Q: The target is a nuclear transport factor 2 family protein from a Gammaproteobacteria bacterium: MKKLLLTLLFCVTPFSSGVFADEADEKAAVVEVVRLFFEAMTSKDVEQSRALMTPDGILYGYRETDAGLQIVRPTHTSYLEGLAGRENELIERFWDPKVLLHDRMAVVWTPYDLFIDGEFSHCGIDNFNLLKTDEGWKITGIVFSMEPDGCAASPLGPLQK

The starting design is an 89-residue minibinder: MKKKINPLALFVFFFMQMPMPKNEEEAEKFYQYFKKSVEKNGLDIKDVLQELYDYYVNGTADGNAPIKKEFAQLLVKQLLDAAKRDEKQ

Structure prediction before any mutation:
Amino acid sequence: MKKLLLTLLFCVTPFSSGVFADEADEKAAVVEVVRLFFEAMTSKDVEQSRALMTPDGILYGYRETDAGLQIVRPTHTSYLEGLAGRENELIERFWDPKVLLHDRMAVVWTPYDLFIDGEFSHCGIDNFNLLKTDEGWKITGIVFSMEPDGCAASPLGPLQK
Amino acid sequence: MKKKINPLALFVFFFMQMPMPKNEEEAEKFYQYFKKSVEKNGLDIKDVLQELYDYYVNGTADGNAPIKKEFAQLLVKQLLDAAKRDEKQ
């Protein structure tokens, strides 16, 4: 009873507004991590990419092929080592991300497409798992599809330039 | 040594981003992208392909490998064939 009354007295102030803004701010922060991860892939900024990820984790991808299910699952370390050596321009775009947020955990589920040297490579779904650490939100792992065919047109339109 | 590129990690990164080649034309495209990255990092494409062959075809790549052995073997053999064509030029 007294705790609620004291909270209400303080909640006439910005504290109540801060509670609602905190959730929206956290969802935006999580999406920003995803955006920076793709930016780091394009710029080949390995240290930025490393800073957005936990030290342990796996990217877990799949393709359906005539020869069966292909799975590729580099660790975060292996991903970063591969990025360091990749010379081609990589542009990964995403749209309409869906965010699930619960305390220190989040999910970002988003359609994406990837272009290599300006040529379409594939589309798919990226599913990011994130954990809020003392250093901020970090990607703990990614599950994704790689679909070279059957892609719906991106609402972003064709790659410009 | 400031920068030491791991050829196995680079190969996996390429596999993650490019479709498995369905024919010789696609294998040539994959090979040229891969060769460019290998050589720009100061490595010899033939040495790198030998290391991949040793790991995936002759080696002990198992269920913990980041690419299933069957698919990795097929791709490595396609890249070796492309490298042989490249030597003839």
């Amino acid at each position: 009873m007294k705790k609620l009354l004291l909270t209400l007295l303080f909640c006439v102030t910005p504290f109540s507004s801060g509670v609602f803004a905190d959730e929206a701010d956290e969802k935006a922060a999580v999406v920003e991590v995803v955006r920076l991860f793709f930016e780091a892939m394009t710029s080949k900024d390995v240290e930025q990419s490393r800073a957005l990820m936990t030290p342990d984790g796996i990217l877990y991808g799949y393709r359906e092929t005539d020869a069966g299910l292909q799975i590729v699952r580099p660790t975060h370390t292996s991903y970063l080592e591969g990025l360091a050596g990749r010379e081609n321009e990589l542009i990964e775009r995403f749209w309409d991300p869906k965010v699930l947020l619960h305390d220190r955990m989040a999910v970002v589920w988003t359609p994406y497409d990837l272009f290599i040297d300006g040529e379409f490579s594939h589309c798919g779904i990226d599913n990011f798992n994130l954990l809020k650490t003392d250093e901020g939100w970090k990607i703990t792992g990614i599950v994704f599809s790689m679909e070279p065919d059957g892609c719906a047109a991106s609402p972003l339109g064709p790659l410009q330039k | 040594m400031k920068k030491k590129i791991n050829p196995l990690a680079l190969f996996v990164f390429f596999f993650m981003q490019m479709p498995m080649p369905k024919n010789e034309e696609e294998a040539e495209k994959f090979y040229q992208y891969f060769k460019k990255s290998v050589e720009k990092n100061g490595l010899d494409i033939k040495d790198v392909l030998q290391e991949l062959y040793d790991y995936y075809v002759n080696g002990t790549a198992d269920g913990n490998a980041p690419i299933k052995k069957e698919f990795a073997q097929l791709l490595v053999k396609q890249l070796l064939d492309a490298a042989k064509r490249d030597e003839k030029q």

How does it sit?

A: Every structure and outcome here is computed, not measured. The binder's first helix supplies the core: F13 lies against target Y79, G82, L83, R86 and L90, with binder M16 and Q17 anchored nearby. Its second helix runs past target E87 and D117, and a loop pairs with the backbone of target R73.

Q: The first trial is S37→I. Binder S37, in the second helix, hydrogen-bonds to the backbone of target E87. Is affinity likely to rise or fall?

A: It is predicted to fall. Isoleucine only grazes the target, and probably suffers for lacking the hydroxyl that makes that bond.

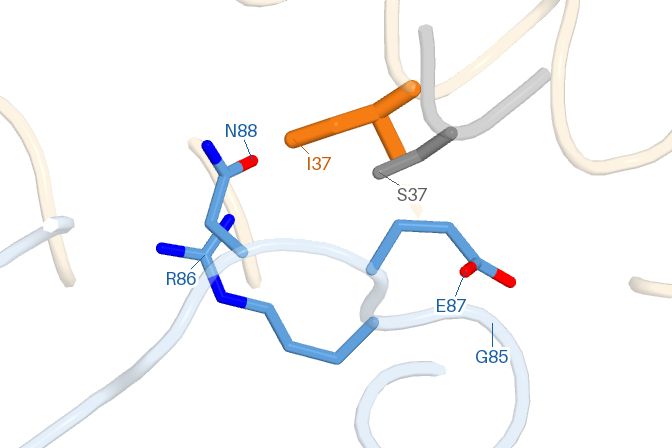
S37→I, with the old side chain gray, the new one orange and target G85, R86, E87 and N88 blue. Each close-up shows one of several predicted models, with close polar atoms joined by dashes; some don't hold up in repeat predictions, and the text doesn't count them.

Q: Binder loop residue N6 hydrogen-bonds to target E81, while binder I67 and K68 skim target I71. Would skipping N6→S + I67→V + K68→L mean missing a better binder?

A: No, predicted binding declines. Binder V67 and L68 settle against target V72 and I71, but binder S6 hardly reaches target E81. The lost hydrogen bond may outweigh the added packing.

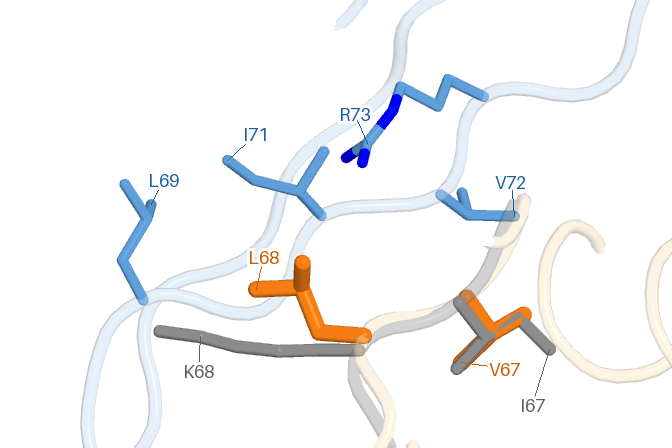
K68→L and I67→V beside target L69, I71, V72 and R73.

Q: N6→F + F14→R + M16→F also changes the first helix, where F14 touches target R86 and M16 meets target V72, P74, Y79 and F144. Weaker or stronger?

A: Far weaker, by prediction. No reliable pose emerges, so contacts cannot explain the loss or single out a swap.

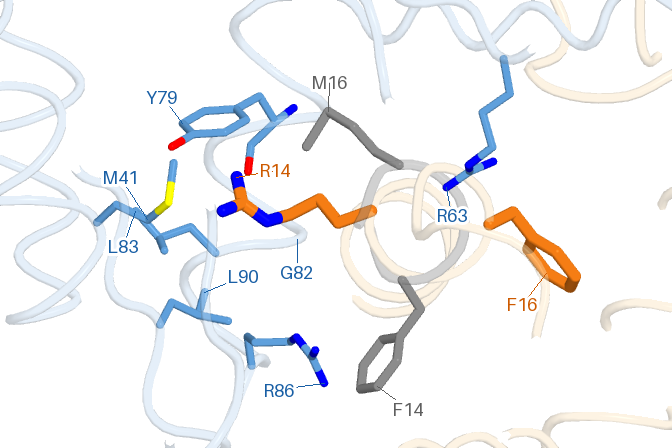
M16→F and F14→R laid onto the earlier design's pose, near target R63, Y79 and R86.

Q: Binder loop residue I5 rests on target A84 and G85. Would I5→V bind less well than the running best?

A: No, about as well in the model. Valine still reaches target G85, so the extra carbon seems dispensable. The starting design stays.

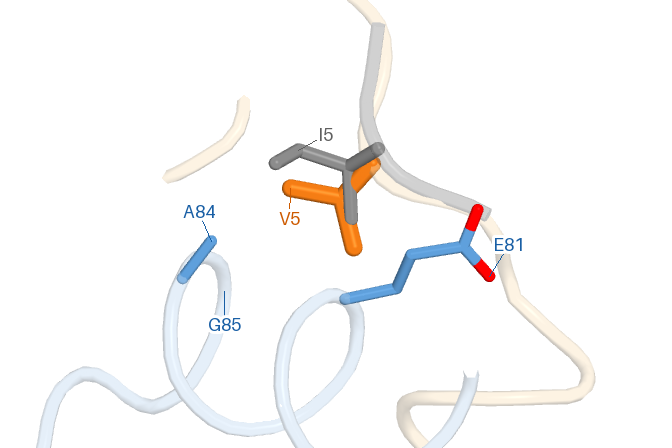
I5→V beside target E81, A84 and G85.

Q: Binder K22, in a loop, brushes target D149. Does K22→D gain or lose affinity?

A: Neither, as computed, and it is not kept. Aspartate finds no lasting contact, and the original one is probably too marginal for charge reversal to matter.

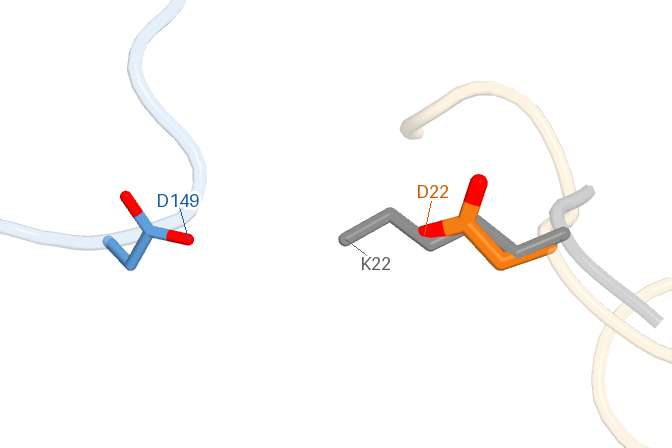
K22→D near target D149.

Q: Binder F14 leans on target R86. Would dropping F14→Y mean missing a better binder?

A: Yes, it is predicted to bind better and becomes the running best. Tyrosine lies against target N88 and hydrogen-bonds to it, suggesting that a hydroxyl suits this polar loop.

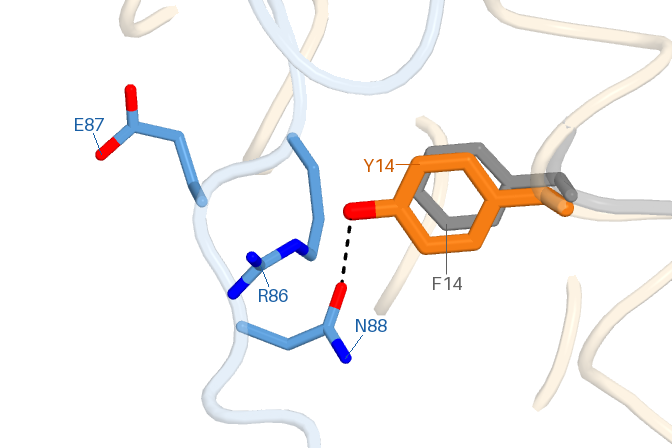
F14→Y beside target R86, E87 and N88.

Q: Binder F13 sits in the core, between target Y79 and R86, and binder loop residue N64 grazes target R73. Is F13→H + N64→D a weaker or stronger partner?

A: Stronger, the prediction says, and both swaps carry forward. Histidine keeps most of the ring's packing and adds a hydrogen bond to target R86, as does binder Y14. Binder D64 remains peripheral, though the two swaps' contributions cannot be separated.

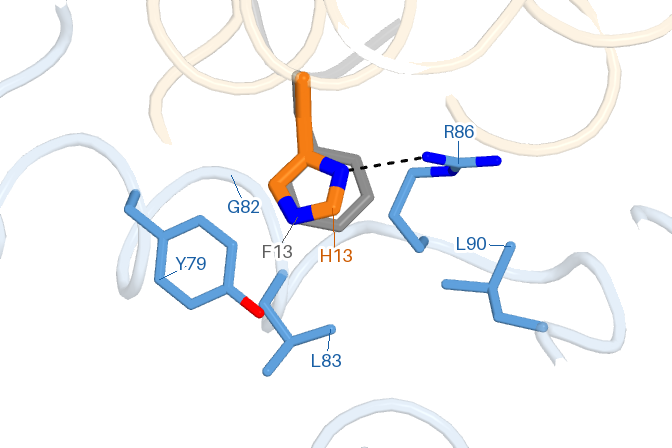
F13→H among target Y79, G82, L83, R86 and L90.

Q: Binder Y14 now hydrogen-bonds to target R86 and N88; binder D81, in the fourth helix, has no stable target contact. Would Y14→F + D81→G bind less well than the running best?

A: Yes, less well in the model. Phenylalanine still touches target R86 but loses both bonds, and glycine might also loosen its helix.

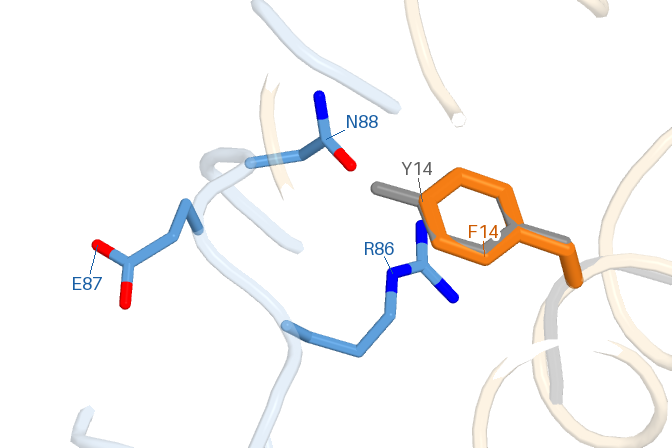
Y14→F beside target R86, E87 and N88.

Q: Y14→W + M18→L changes that tyrosine and a loop residue whose backbone bonds to target R63. Is affinity likely to rise or fall?

A: It is expected to fall sharply. Both new side chains reach target I116, but the hydrogen bonds at both positions vanish, and binder H13 loses contact with target Y79 and L83. The new shapes may unseat the helix.

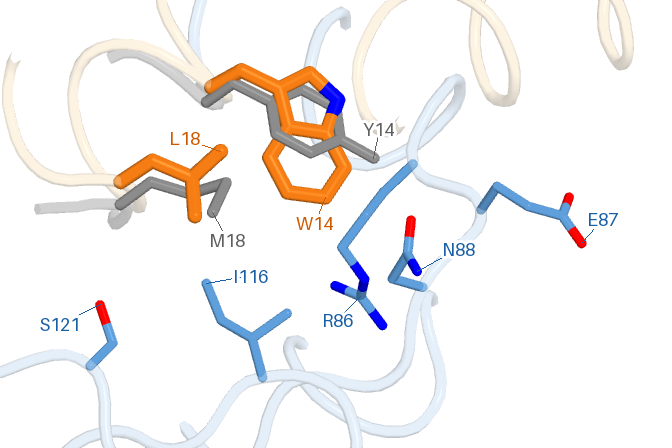
Y14→W and M18→L near target R86, N88, I116 and S121.

Q: Binder A9 and V12, in the first helix, touch target E81 and P74 respectively; binder P19, just beyond, meets target S121 and P148. Would omitting A9→T + V12→K + P19→S forfeit a better binder?

A: No, predicted binding is far worse. Without a dependable pose, the cause stays unresolved.

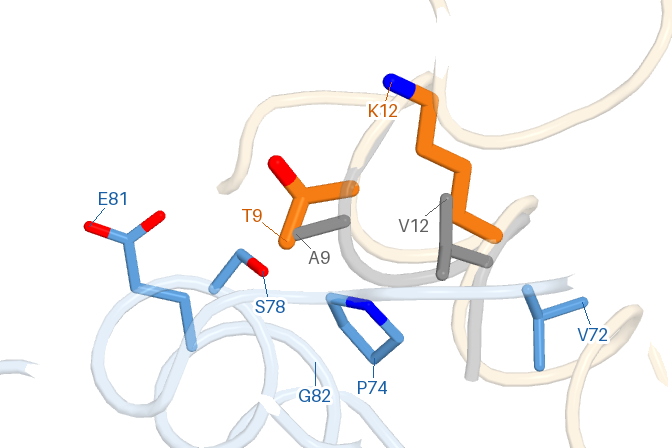
A9→T and V12→K near target V72, P74, S78 and E81.

Q: Is Y14→F alone, replacing the partner of target R86 and N88, weaker or stronger?

A: Weaker, as modelled. The ring keeps only its packing against target R86. This isolates the hydroxyl, whose hydrogen bonds likely explain tyrosine's advantage.

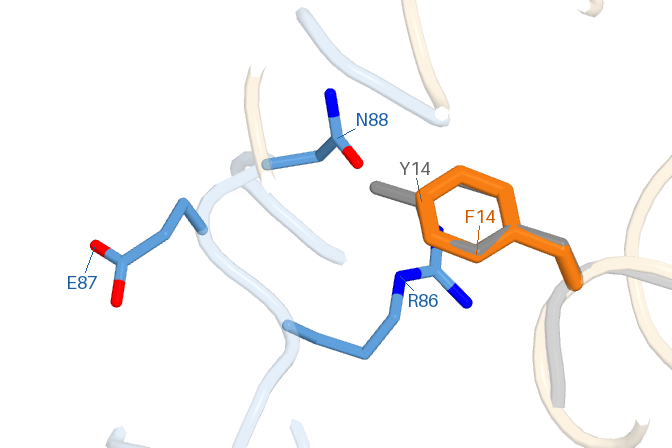
Y14→F with target R86, E87 and N88.

Q: Binder Q17 hydrogen-bonds to target R86, binder K36 skims target E87 and D117, and binder F71, in the fourth helix, covers target A67, L69 and Q70. Would Q17→D + K36→R + F71→D bind less well than the running best?

A: No, it is predicted to bind better, and all three carry forward. Binder D17 forms a salt bridge with target R86, binder R36 forms one with target D117, and binder D71 still touches target Q70. Charge pairing plausibly helps, but no single swap can take the credit.

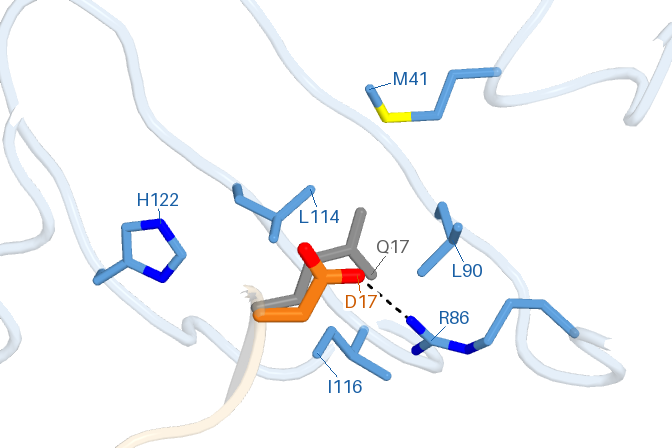
Q17→D among target R86, L90, L114 and H122.

Q: Binder F15, in the first helix, rests on target V72 and bonds through its backbone to target R63. Does F15→R gain or lose affinity?

A: It loses predicted affinity. Arginine keeps the backbone bond and adds a hydrogen bond to target Q70, but gives up the packing and sits near target R63, where like charges probably repel.

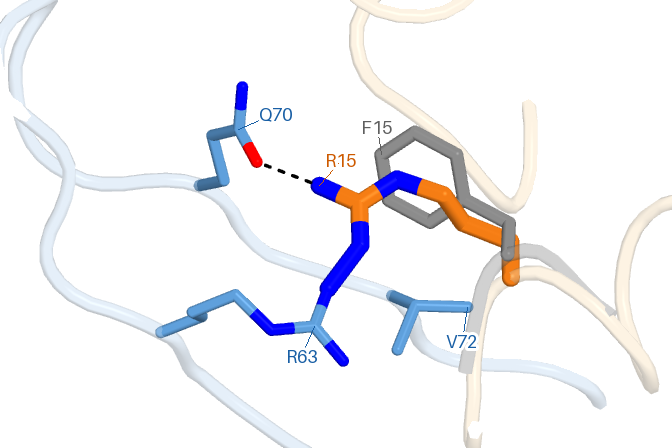
F15→R beside target R63, Q70 and V72.

Q: Binder Y33, in the second helix, lies against target I116, and binder Y14 still bonds to target R86 and N88. Would passing over Y14→F + Y33→K mean missing a better binder?

A: No, computed binding is about the same, so the running best stays. Position 14 loses its hydrogen bonds, while binder K33 gains a salt bridge to target D117 that may compensate.

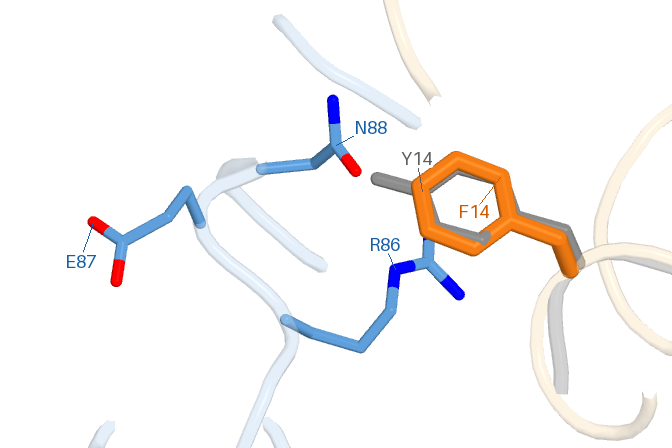
Y14→F near target R86, E87 and N88.

Q: D17→Q + Y33→K changes the residues that pair with target R86 and touch target I116. Weaker or stronger?

A: Apparently neither, by prediction, and it is not kept. Glutamine hydrogen-bonds to target R86 and lysine again pairs with target D117, perhaps trading one salt bridge for another.

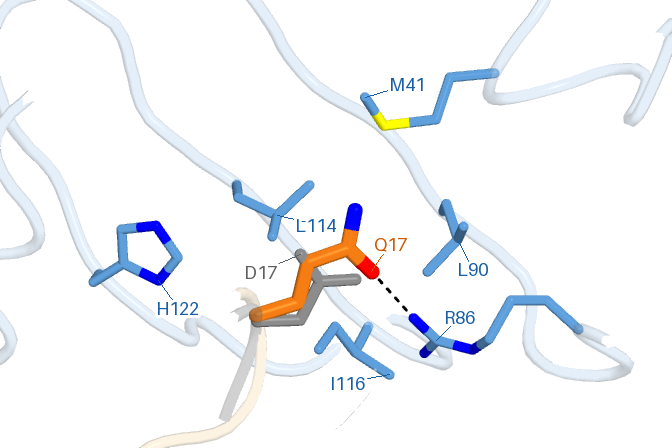
D17→Q among target R86, L90, L114 and H122.

Q: Which design is best overall?

A: The one carrying F13→H + F14→Y + Q17→D + K36→R + N64→D + F71→D, predicted to bind far better than the start, with a confidently modelled interface: MKKKINPLALFVHYFMDMPMPKNEEEAEKFYQYFKRSVEKNGLDIKDVLQELYDYYVNGTADGDAPIKKEDAQLLVKQLLDAAKRDEKQ

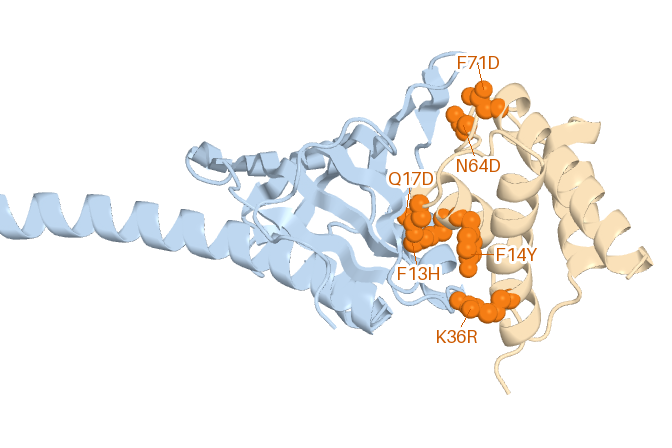
The final complex, with the target pale blue, the binder pale orange and side chains changed from the start as orange spheres.

Q: What does this target want from a binder?

A: The predictions favor a first helix that surrounds target R86 with polar partners while keeping its packing: histidine at 13, tyrosine at 14, and aspartate or perhaps glutamine at 17. Of these, only tyrosine's benefit is isolated. They also favor nonpolar side chains at binder 15 and 16 against target V72, a hydrogen-bonding serine at 37, and probably a positive charge at 33 or 36 facing target D117.

They disfavor arginine at binder 15 beside target R63, isoleucine at 37, and removing the hydroxyl at 14 without compensation. The largest predicted losses all come from combined swaps that put bulkier side chains on the first helix's binding face.